Substitutions in an antibody Fv against an actinomycete antibiotic biosynthesis monooxygenase

The binder covers a mixed surface on this monooxygenase: a helical stretch rich in charged side chains, a hydrophobic patch between helices and strands, and a loop leading into the last strand. The structures and binding effects described here all come from computational prediction, and none was measured.

Target sequence: MVTSYGRESRCSRGILMAIRHIITIQVAPGRAADFADAFKPLKAAAQQEEGCEQYDLFQNLDAPDTLLMLERWTSQALLDEHTHRERTTNAALIEALIALWAPGTTPKLERYED

Starting Fv: VH: EVQLVQSGAEVKKPGSSVKVSCKASGGTSRPVGVSWVRQAPGQGLEWMGVIIPKLGVTNYAQKFQGRVTITADESTSTAYMELSSLRSEDTAVYYCARFIFVMADASDYYWGQGTLVTVSS VL: NFMLTQPHSVSESPGKTVTISCTRSSGSIGDYPVQWYQQRPGSAPTTVIYENSRRASGVPDRFSGSIDSSSNSASLTISGLKTEDEADYYCQSFDDDILVEVFGGGTKLTVL

Backbone model:
Amino acid sequence: MVTSYGRESRCSRGILMAIRHIITIQVAPGRAADFADAFKPLKAAAQQEEGCEQYDLFQNLDAPDTLLMLERWTSQALLDEHTHRERTTNAALIEALIALWAPGTTPKLERYED
Amino acid sequence: EVQLVQSGAEVKKPGSSVKVSCKASGGTSRPVGVSWVRQAPGQGLEWMGVIIPKLGVTNYAQKFQGRVTITADESTSTAYMELSSLRSEDTAVYYCARFIFVMADASDYYWGQGTLVTVSS
Amino acid sequence: NFMLTQPHSVSESPGKTVTISCTRSSGSIGDYPVQWYQQRPGSAPTTVIYENSRRASGVPDRFSGSIDSSSNSASLTISGLKTEDEADYYCQSFDDDILVEVFGGGTKLTVL
Repeated sequence: MVTSYGRESRCSRGILMAIRHIITIQVAPGRAADFADAFKPLKAAAQQEEGCEQYDLFQNLDAPDTLLMLERWTSQALLDEHTHRERTTNAALIEALIALWAPGTTPKLERYED
Repeated sequence: EVQLVQSGAEVKKPGSSVKVSCKASGGTSRPVGVSWVRQAPGQGLEWMGVIIPKLGVTNYAQKFQGRVTITADESTSTAYMELSSLRSEDTAVYYCARFIFVMADASDYYWGQGTLVTVSS
Repeated sequence: NFMLTQPHSVSESPGKTVTISCTRSSGSIGDYPVQWYQQRPGSAPTTVIYENSRRASGVPDRFSGSIDSSSNSASLTISGLKTEDEADYYCQSFDDDILVEVFGGGTKLTVL
């Protein structure tokens, strides 16, 4: 983040638009620990990908079956490649997470550009 | 690779109902989600609703709420769309489209061949 | 909910380049992936572009897709136009609700 790092000089010719995703997930009652375990290999894979700056899971202490994923990616293009890997090479990891969602729900996505 | 085969064309009278089927065949036979889209003659694509059986999710476009019922039979890999109280304006080609649902990704669409439903008195 | 707006028609000569726009009315075009479908007369739609810019299998590399945050729009660009590209083109995305599909109104491409 500091200006003496390579990041600002690599993007000094254009606008750097990091992408943040905040994803709220309802898990099936009592399954938050299982979700956290299933999340670990996906996090490990994501952290090896170019552009991944954050890939973390949080739990709401007042509502333990409500989880929050925070993602940060250096560009839309690199995020699009991550999303494609969720459909292809990491599909089984994603299916394991989907199996733990609360019935009748899908995650809520909030997207921000920095 | 997935192929979607829809039931044949139908001619219906106003006030009746139609039920169109959409069977996945070939390759992986398990749809993650199925959308229904119709196209009236000379018109664009109009989304009607979706079912994601594994998630217990069904959602309908507001225009069709109360007239459309979308169901699925996972044992036969078949989705169904039933539209009731038919009117002449419901004359259209009805398509099913299947996608794999991942987080915020509905981009892998495979389309059925379409089913012409003609509503005439 | 949001709407996707496309021009009603576009035309261009063989060998030239055309761009079809798809403008999102509210929220950000980048919220969810944008797809593009080609539909020839009498046929079901087929996927040309998915995930904003990926070509579907068998689609020539003269087809490309992009999104632009500043105009809040997606674009389908077809270079080296051929008469076989004459078709209707639809963009598609979804809104913030659970999997509610939004289609653009469609663009008729005429290749003169």

Numbering runs sequentially along each chain. Binder residues carry the prefix VH or VL, and those without one belong to the target. Each mutant is built on, and compared with, the best design so far, called the working design.

1. VH D105R replaces a CDR-H3 aspartate that forms a salt bridge with R87. Introducing it increases the predicted affinity, and it is carried forward. The arginine pairs with E71 and E86, hydrogen-bonds to H21 and rests against T83. A long, positive side chain probably suits this spot because it reaches acidic groups that aspartate would repel.

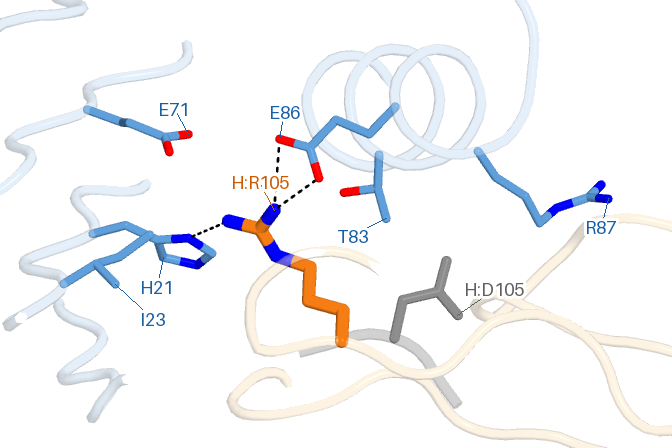
VH D105R, with the old side chain gray, the new one orange, and target residues including H21, E71, E86 and R87 blue. Throughout, dashed lines are the polar contacts of just the one model drawn; the description keeps to bonds found in a majority of the models.

2. VL R54E reverses the charge of a CDR-L2 residue that pairs with E81 and both packs against and hydrogen-bonds to H84. The mutant is expected to bind far less avidly and is set aside. It cannot be placed reliably on the target, so its contacts are unknown, but repulsion from D80 and E81 is a plausible cause.

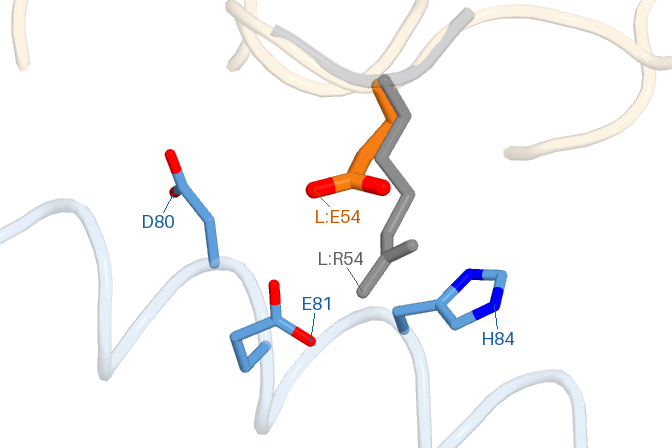
VL R54E laid onto the working design's pose, beside D80, E81 and H84.

3. VL D31N neutralizes a CDR-L1 aspartate lying against R111. The prediction leaves the binder about equally potent, so the aspartate stays. Asparagine only grazes L109 and R111, and hydrogen bonds from other VL residues to R111, D80 and H84 disappear. The contacts do not explain why these losses cost so little.

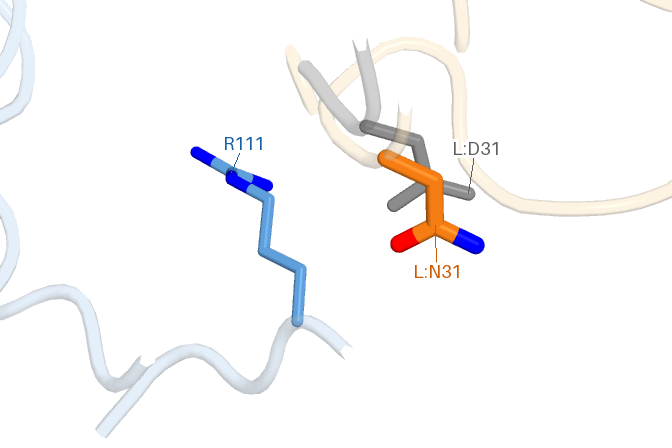
VL D31N beside R111.

4. VH V57I and VL L99I alter a CDR-H2 residue touching G104 and a CDR-L3 residue touching T106. Modelled with the target, this mutant seems no different as a binder, and neither substitution is kept. VH I57 reaches T105 as well as G104, while VL I99 loses steady contact. New VH contacts with I23, E86 and E95 may offset lost CDR-L1 contacts with R111.

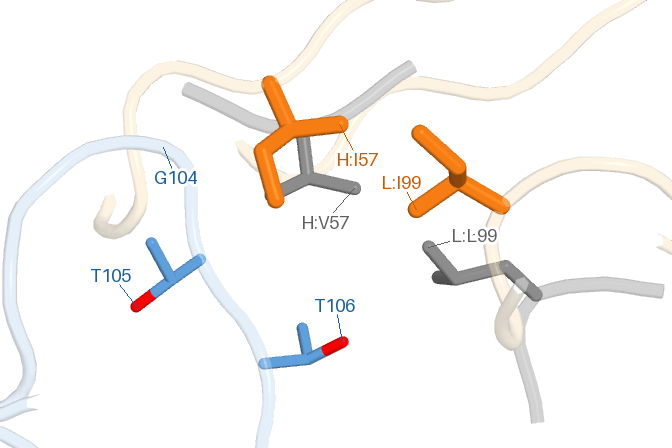
VH V57I and VL L99I with G104, T105 and T106.

5. VL Y50F removes the hydroxyl from a framework tyrosine that hydrogen-bonds to R87. With it in place, the binder roughly matches the working design in predicted binding, and tyrosine is retained. Phenylalanine packs against R87, suggesting that the ring can serve here without the hydrogen bond.

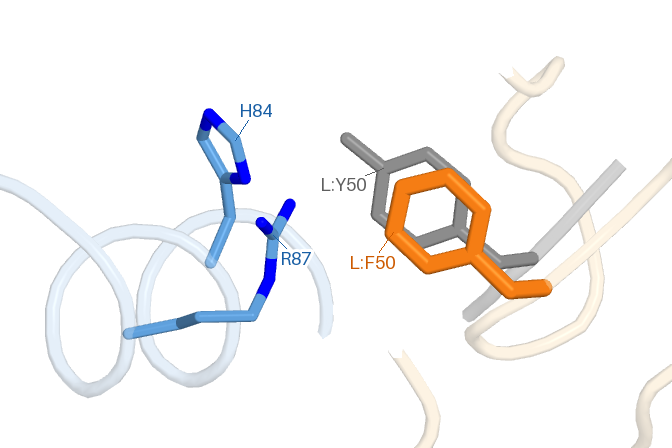
VL Y50F near H84 and R87.

6. VL D31E lengthens the acidic side chain resting on R111. In the model this looks like a better binder, and it becomes the working design. Glutamate still lies against R111, and hydrogen bonds appear elsewhere: VH R105 to T83, VL S28 to E113, and VL D97 to the L109 backbone. The extra length may let the surrounding loops settle more favorably.

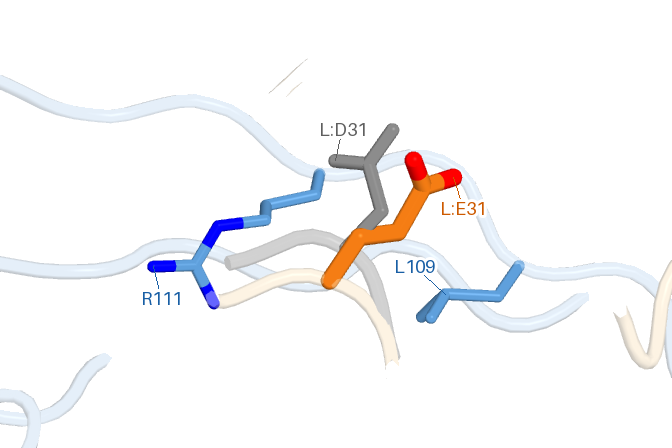
VL D31E with L109 and R111.

7. VH A104G strips the methyl group from a CDR-H3 residue that only brushes P107 and L109. This decreases the computed affinity, so alanine stays. Glycine makes no lasting contact, and neighboring VH R105 loses its hold on T83. Added backbone flexibility may unsettle the loop.

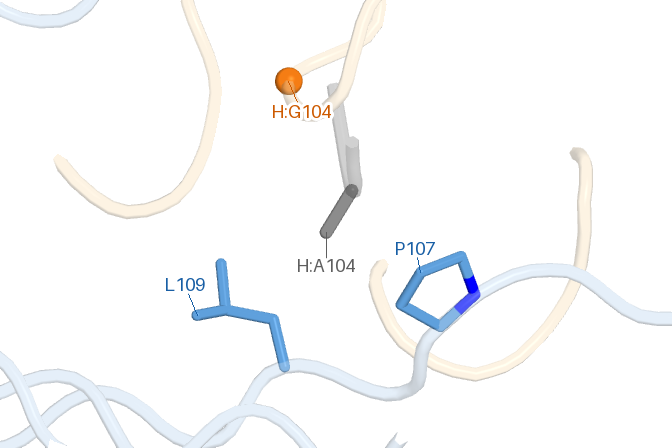
VH A104G near P107 and L109.

8. VH D108E and VL E31S change a CDR-H3 residue at the fringe of R87 and the glutamate against R111. With both, the binder is predicted to bind less avidly, and they are dropped. VH E108 finds no steady partner, VL S31 still touches R111, and VL E51 loses H84. Either substitution, or both, could be responsible.

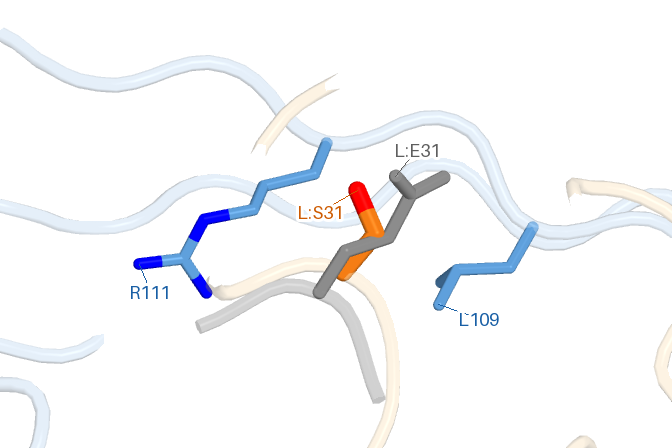
VL E31S with L109 and R111.

9. VH V57K puts a charge in place of the valine touching G104. The mutant is computed to be about as potent as the working design and is not adopted. Lysine has no stable contact, while VH L55 trades W101 and G104 for T105 and T106. Together with mutant 4, this suggests that VH position 57 is tolerant.

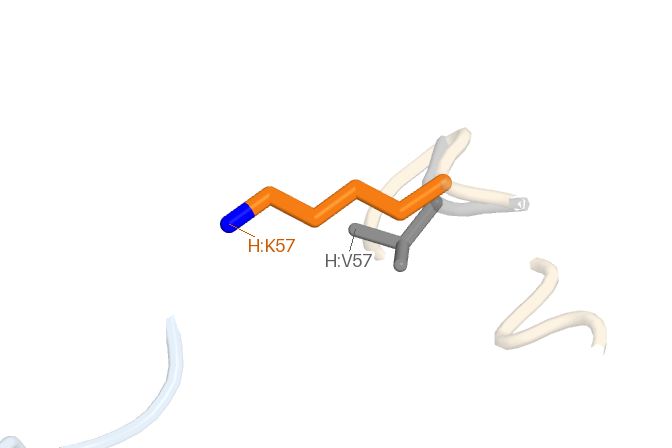
VH V57K, with the earlier binder laid onto the new pose and no target residue close enough to draw.

10. VL R54D places a short acid where arginine engages E81 and H84. The modelled mutant is seemingly a weaker binder, so arginine remains. Aspartate keeps the H84 contacts and forms a salt bridge with R87, but the E81 pairing is gone and VH L55 leaves W101. Both acids tried here do harm, consistent with a preference for positive charge near D80 and E81.

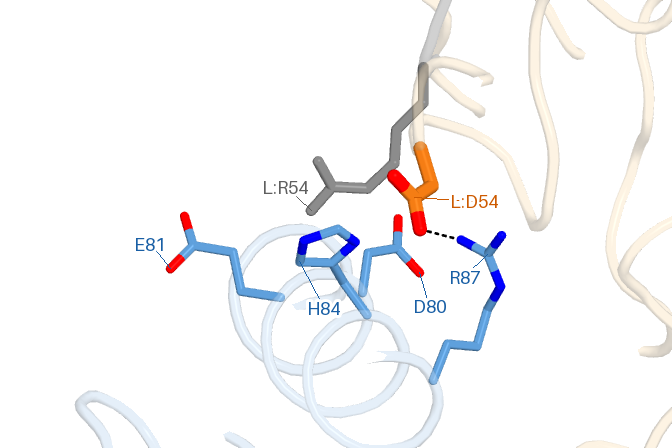
VL R54D among D80, E81, H84 and R87.

11. VL D96F replaces a CDR-L3 aspartate that skims T106, P107 and K108. With it, the binder is predicted to outperform the working design, and the substitution is kept. The ring packs against W101, T106 and P107. It likely covers nonpolar surface that a small, charged side chain complements poorly.

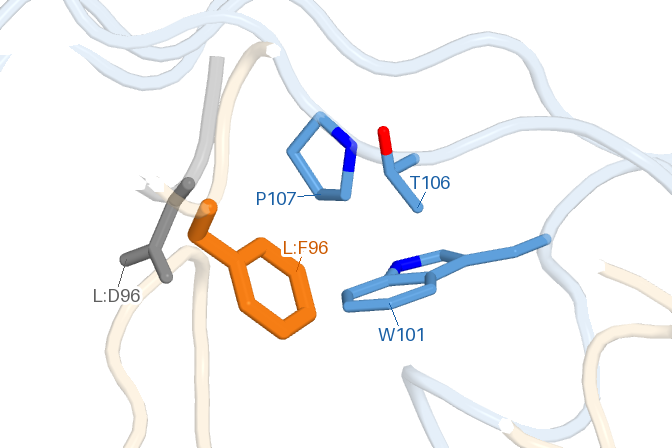
VL D96F with W101, T106 and P107.

12. VH L55F and VL Y50P replace a CDR-H2 leucine, which touches W101 and shares a backbone hydrogen bond with G104, and the tyrosine against R87. In the prediction this looks like a far worse binder, and neither is kept. VH F55 retains W101 but loses the G104 bond, while VL P50 has no steady contact. Proline removes the ring and may distort the framework, though the paired change prevents assigning blame.

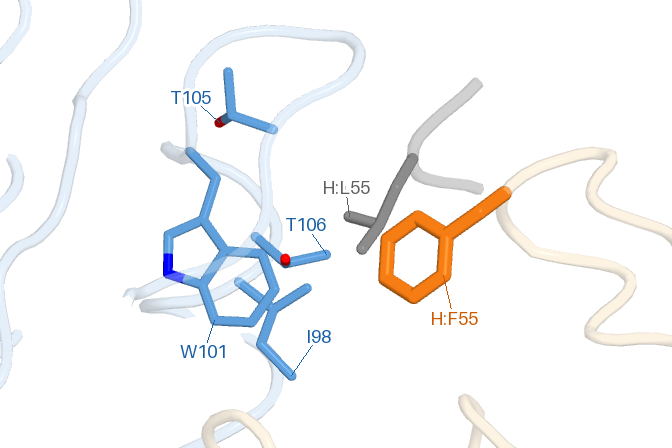
VH L55F with I98, W101, T105 and T106.

13. VH T58I and VH M103F change a residue with no regular target contact and a CDR-H3 methionine lying against I25 and W101. Introducing them decreases the modelled affinity, so the working design stands. VH I58 stays out of contact, while VH F103 touches a broader set of residues, including I23, L42, M69, I94 and L97. More contact need not mean a better fit: the rigid ring may crowd this pocket, or VH I58 may act indirectly.

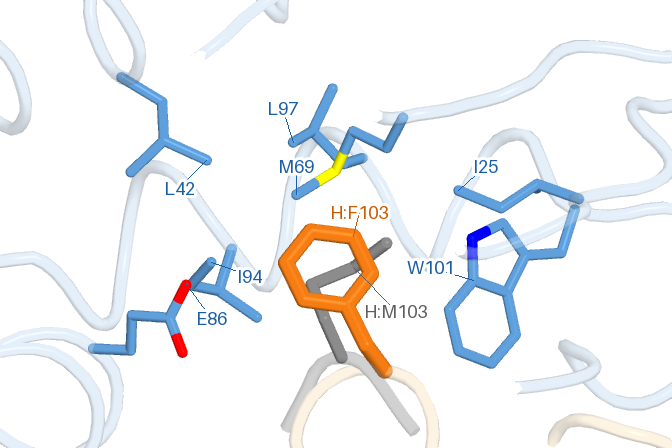
VH M103F among target residues including I25, M69, I94, L97 and W101.

14. VH S107R enlarges a CDR-H3 serine that lightly touches R87. The mutant is expected to bind far less avidly and is discarded. The arginine itself hardly engages R87, while VL Y50 loses that residue and VH M103 loses I25. Bulk and positive charge beside R87 probably disturb the neighboring contacts.

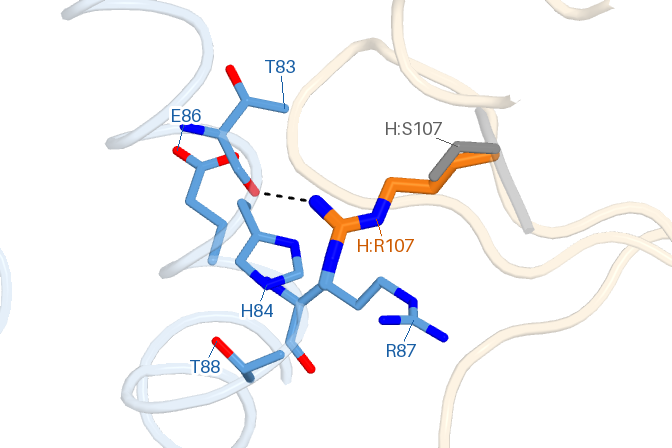
VH S107R near T83, H84, E86, R87 and T88.

15. VH G56E and VL D97S replace a CDR-H2 glycine grazing G104 and a CDR-L3 aspartate resting on K108. The pair renders the binder more potent in the prediction, and both are carried forward. VH E56 packs against P103. VL S97 keeps the K108 packing, hydrogen-bonds through its backbone to T106 and K108, and also bonds to the L109 backbone. Closer pairing with this strand may account for the gain, although neither substitution is tested alone.

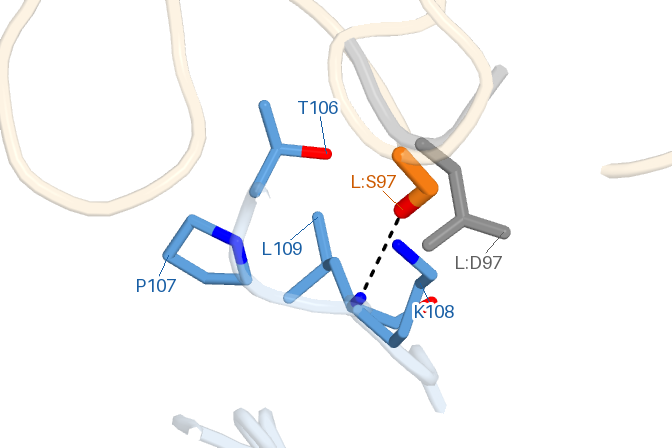
VL D97S with T106, P107, K108 and L109.

16. VH E56S shortens the side chain lying on P103. Modelled in the complex, the mutant seems no different as a binder, and glutamate stays. Serine merely brushes G104, so the P103 contact appears dispensable. This points toward VL D97S as the main contributor in mutant 15, without excluding a benefit from replacing glycine.

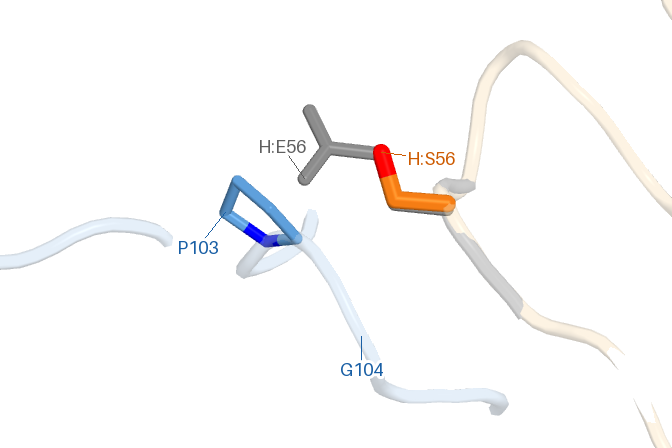
VH E56S beside P103 and G104.

The best design overall is mutant 15, which carries VH G56E, VH D105R, VL D31E, VL D96F and VL D97S. It is predicted to bind far better than the starting Fv.

Final Fv: VH: EVQLVQSGAEVKKPGSSVKVSCKASGGTSRPVGVSWVRQAPGQGLEWMGVIIPKLEVTNYAQKFQGRVTITADESTSTAYMELSSLRSEDTAVYYCARFIFVMARASDYYWGQGTLVTVSS VL: NFMLTQPHSVSESPGKTVTISCTRSSGSIGEYPVQWYQQRPGSAPTTVIYENSRRASGVPDRFSGSIDSSSNSASLTISGLKTEDEADYYCQSFDFSILVEVFGGGTKLTVL

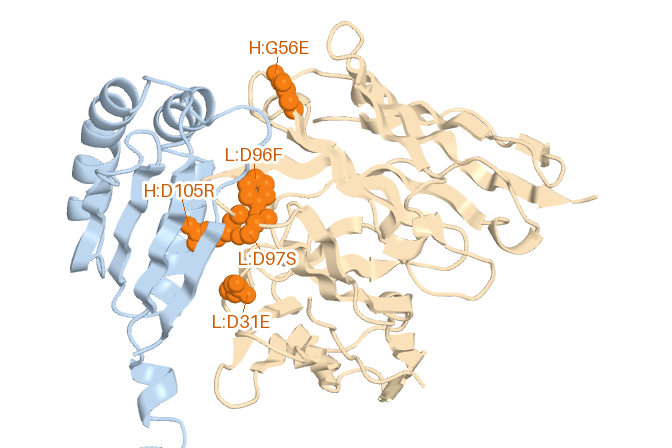
The final complex, with the target pale blue, the binder pale orange, and side chains that differ from the start as orange spheres.

On the charged helical surface, the predictions favor matching charges locally: arginine at VH 105 near E86, and arginine at VL 54 against E81 and H84. In the final model, R87 is held by the acids VH D108 and VL E51 and by the ring of VL Y50, where phenylalanine serves about as well.

Around W101, they favor nonpolar side chains, with VH M103 in the pocket and VH L55, VH F101 and VL F96 packed nearby. Along the last strand, they favor glutamate at VL 31 beside R111 and, less certainly, serine at VL 97. VH positions 56 and 57 appear to allow some variety.

The predictions argue against acids at VL 54, arginine at VH 107 and glycine at VH 104. Proline at VL 50 and phenylalanine at VH 55 or VH 103 also deserve caution, though each appears only alongside another substitution.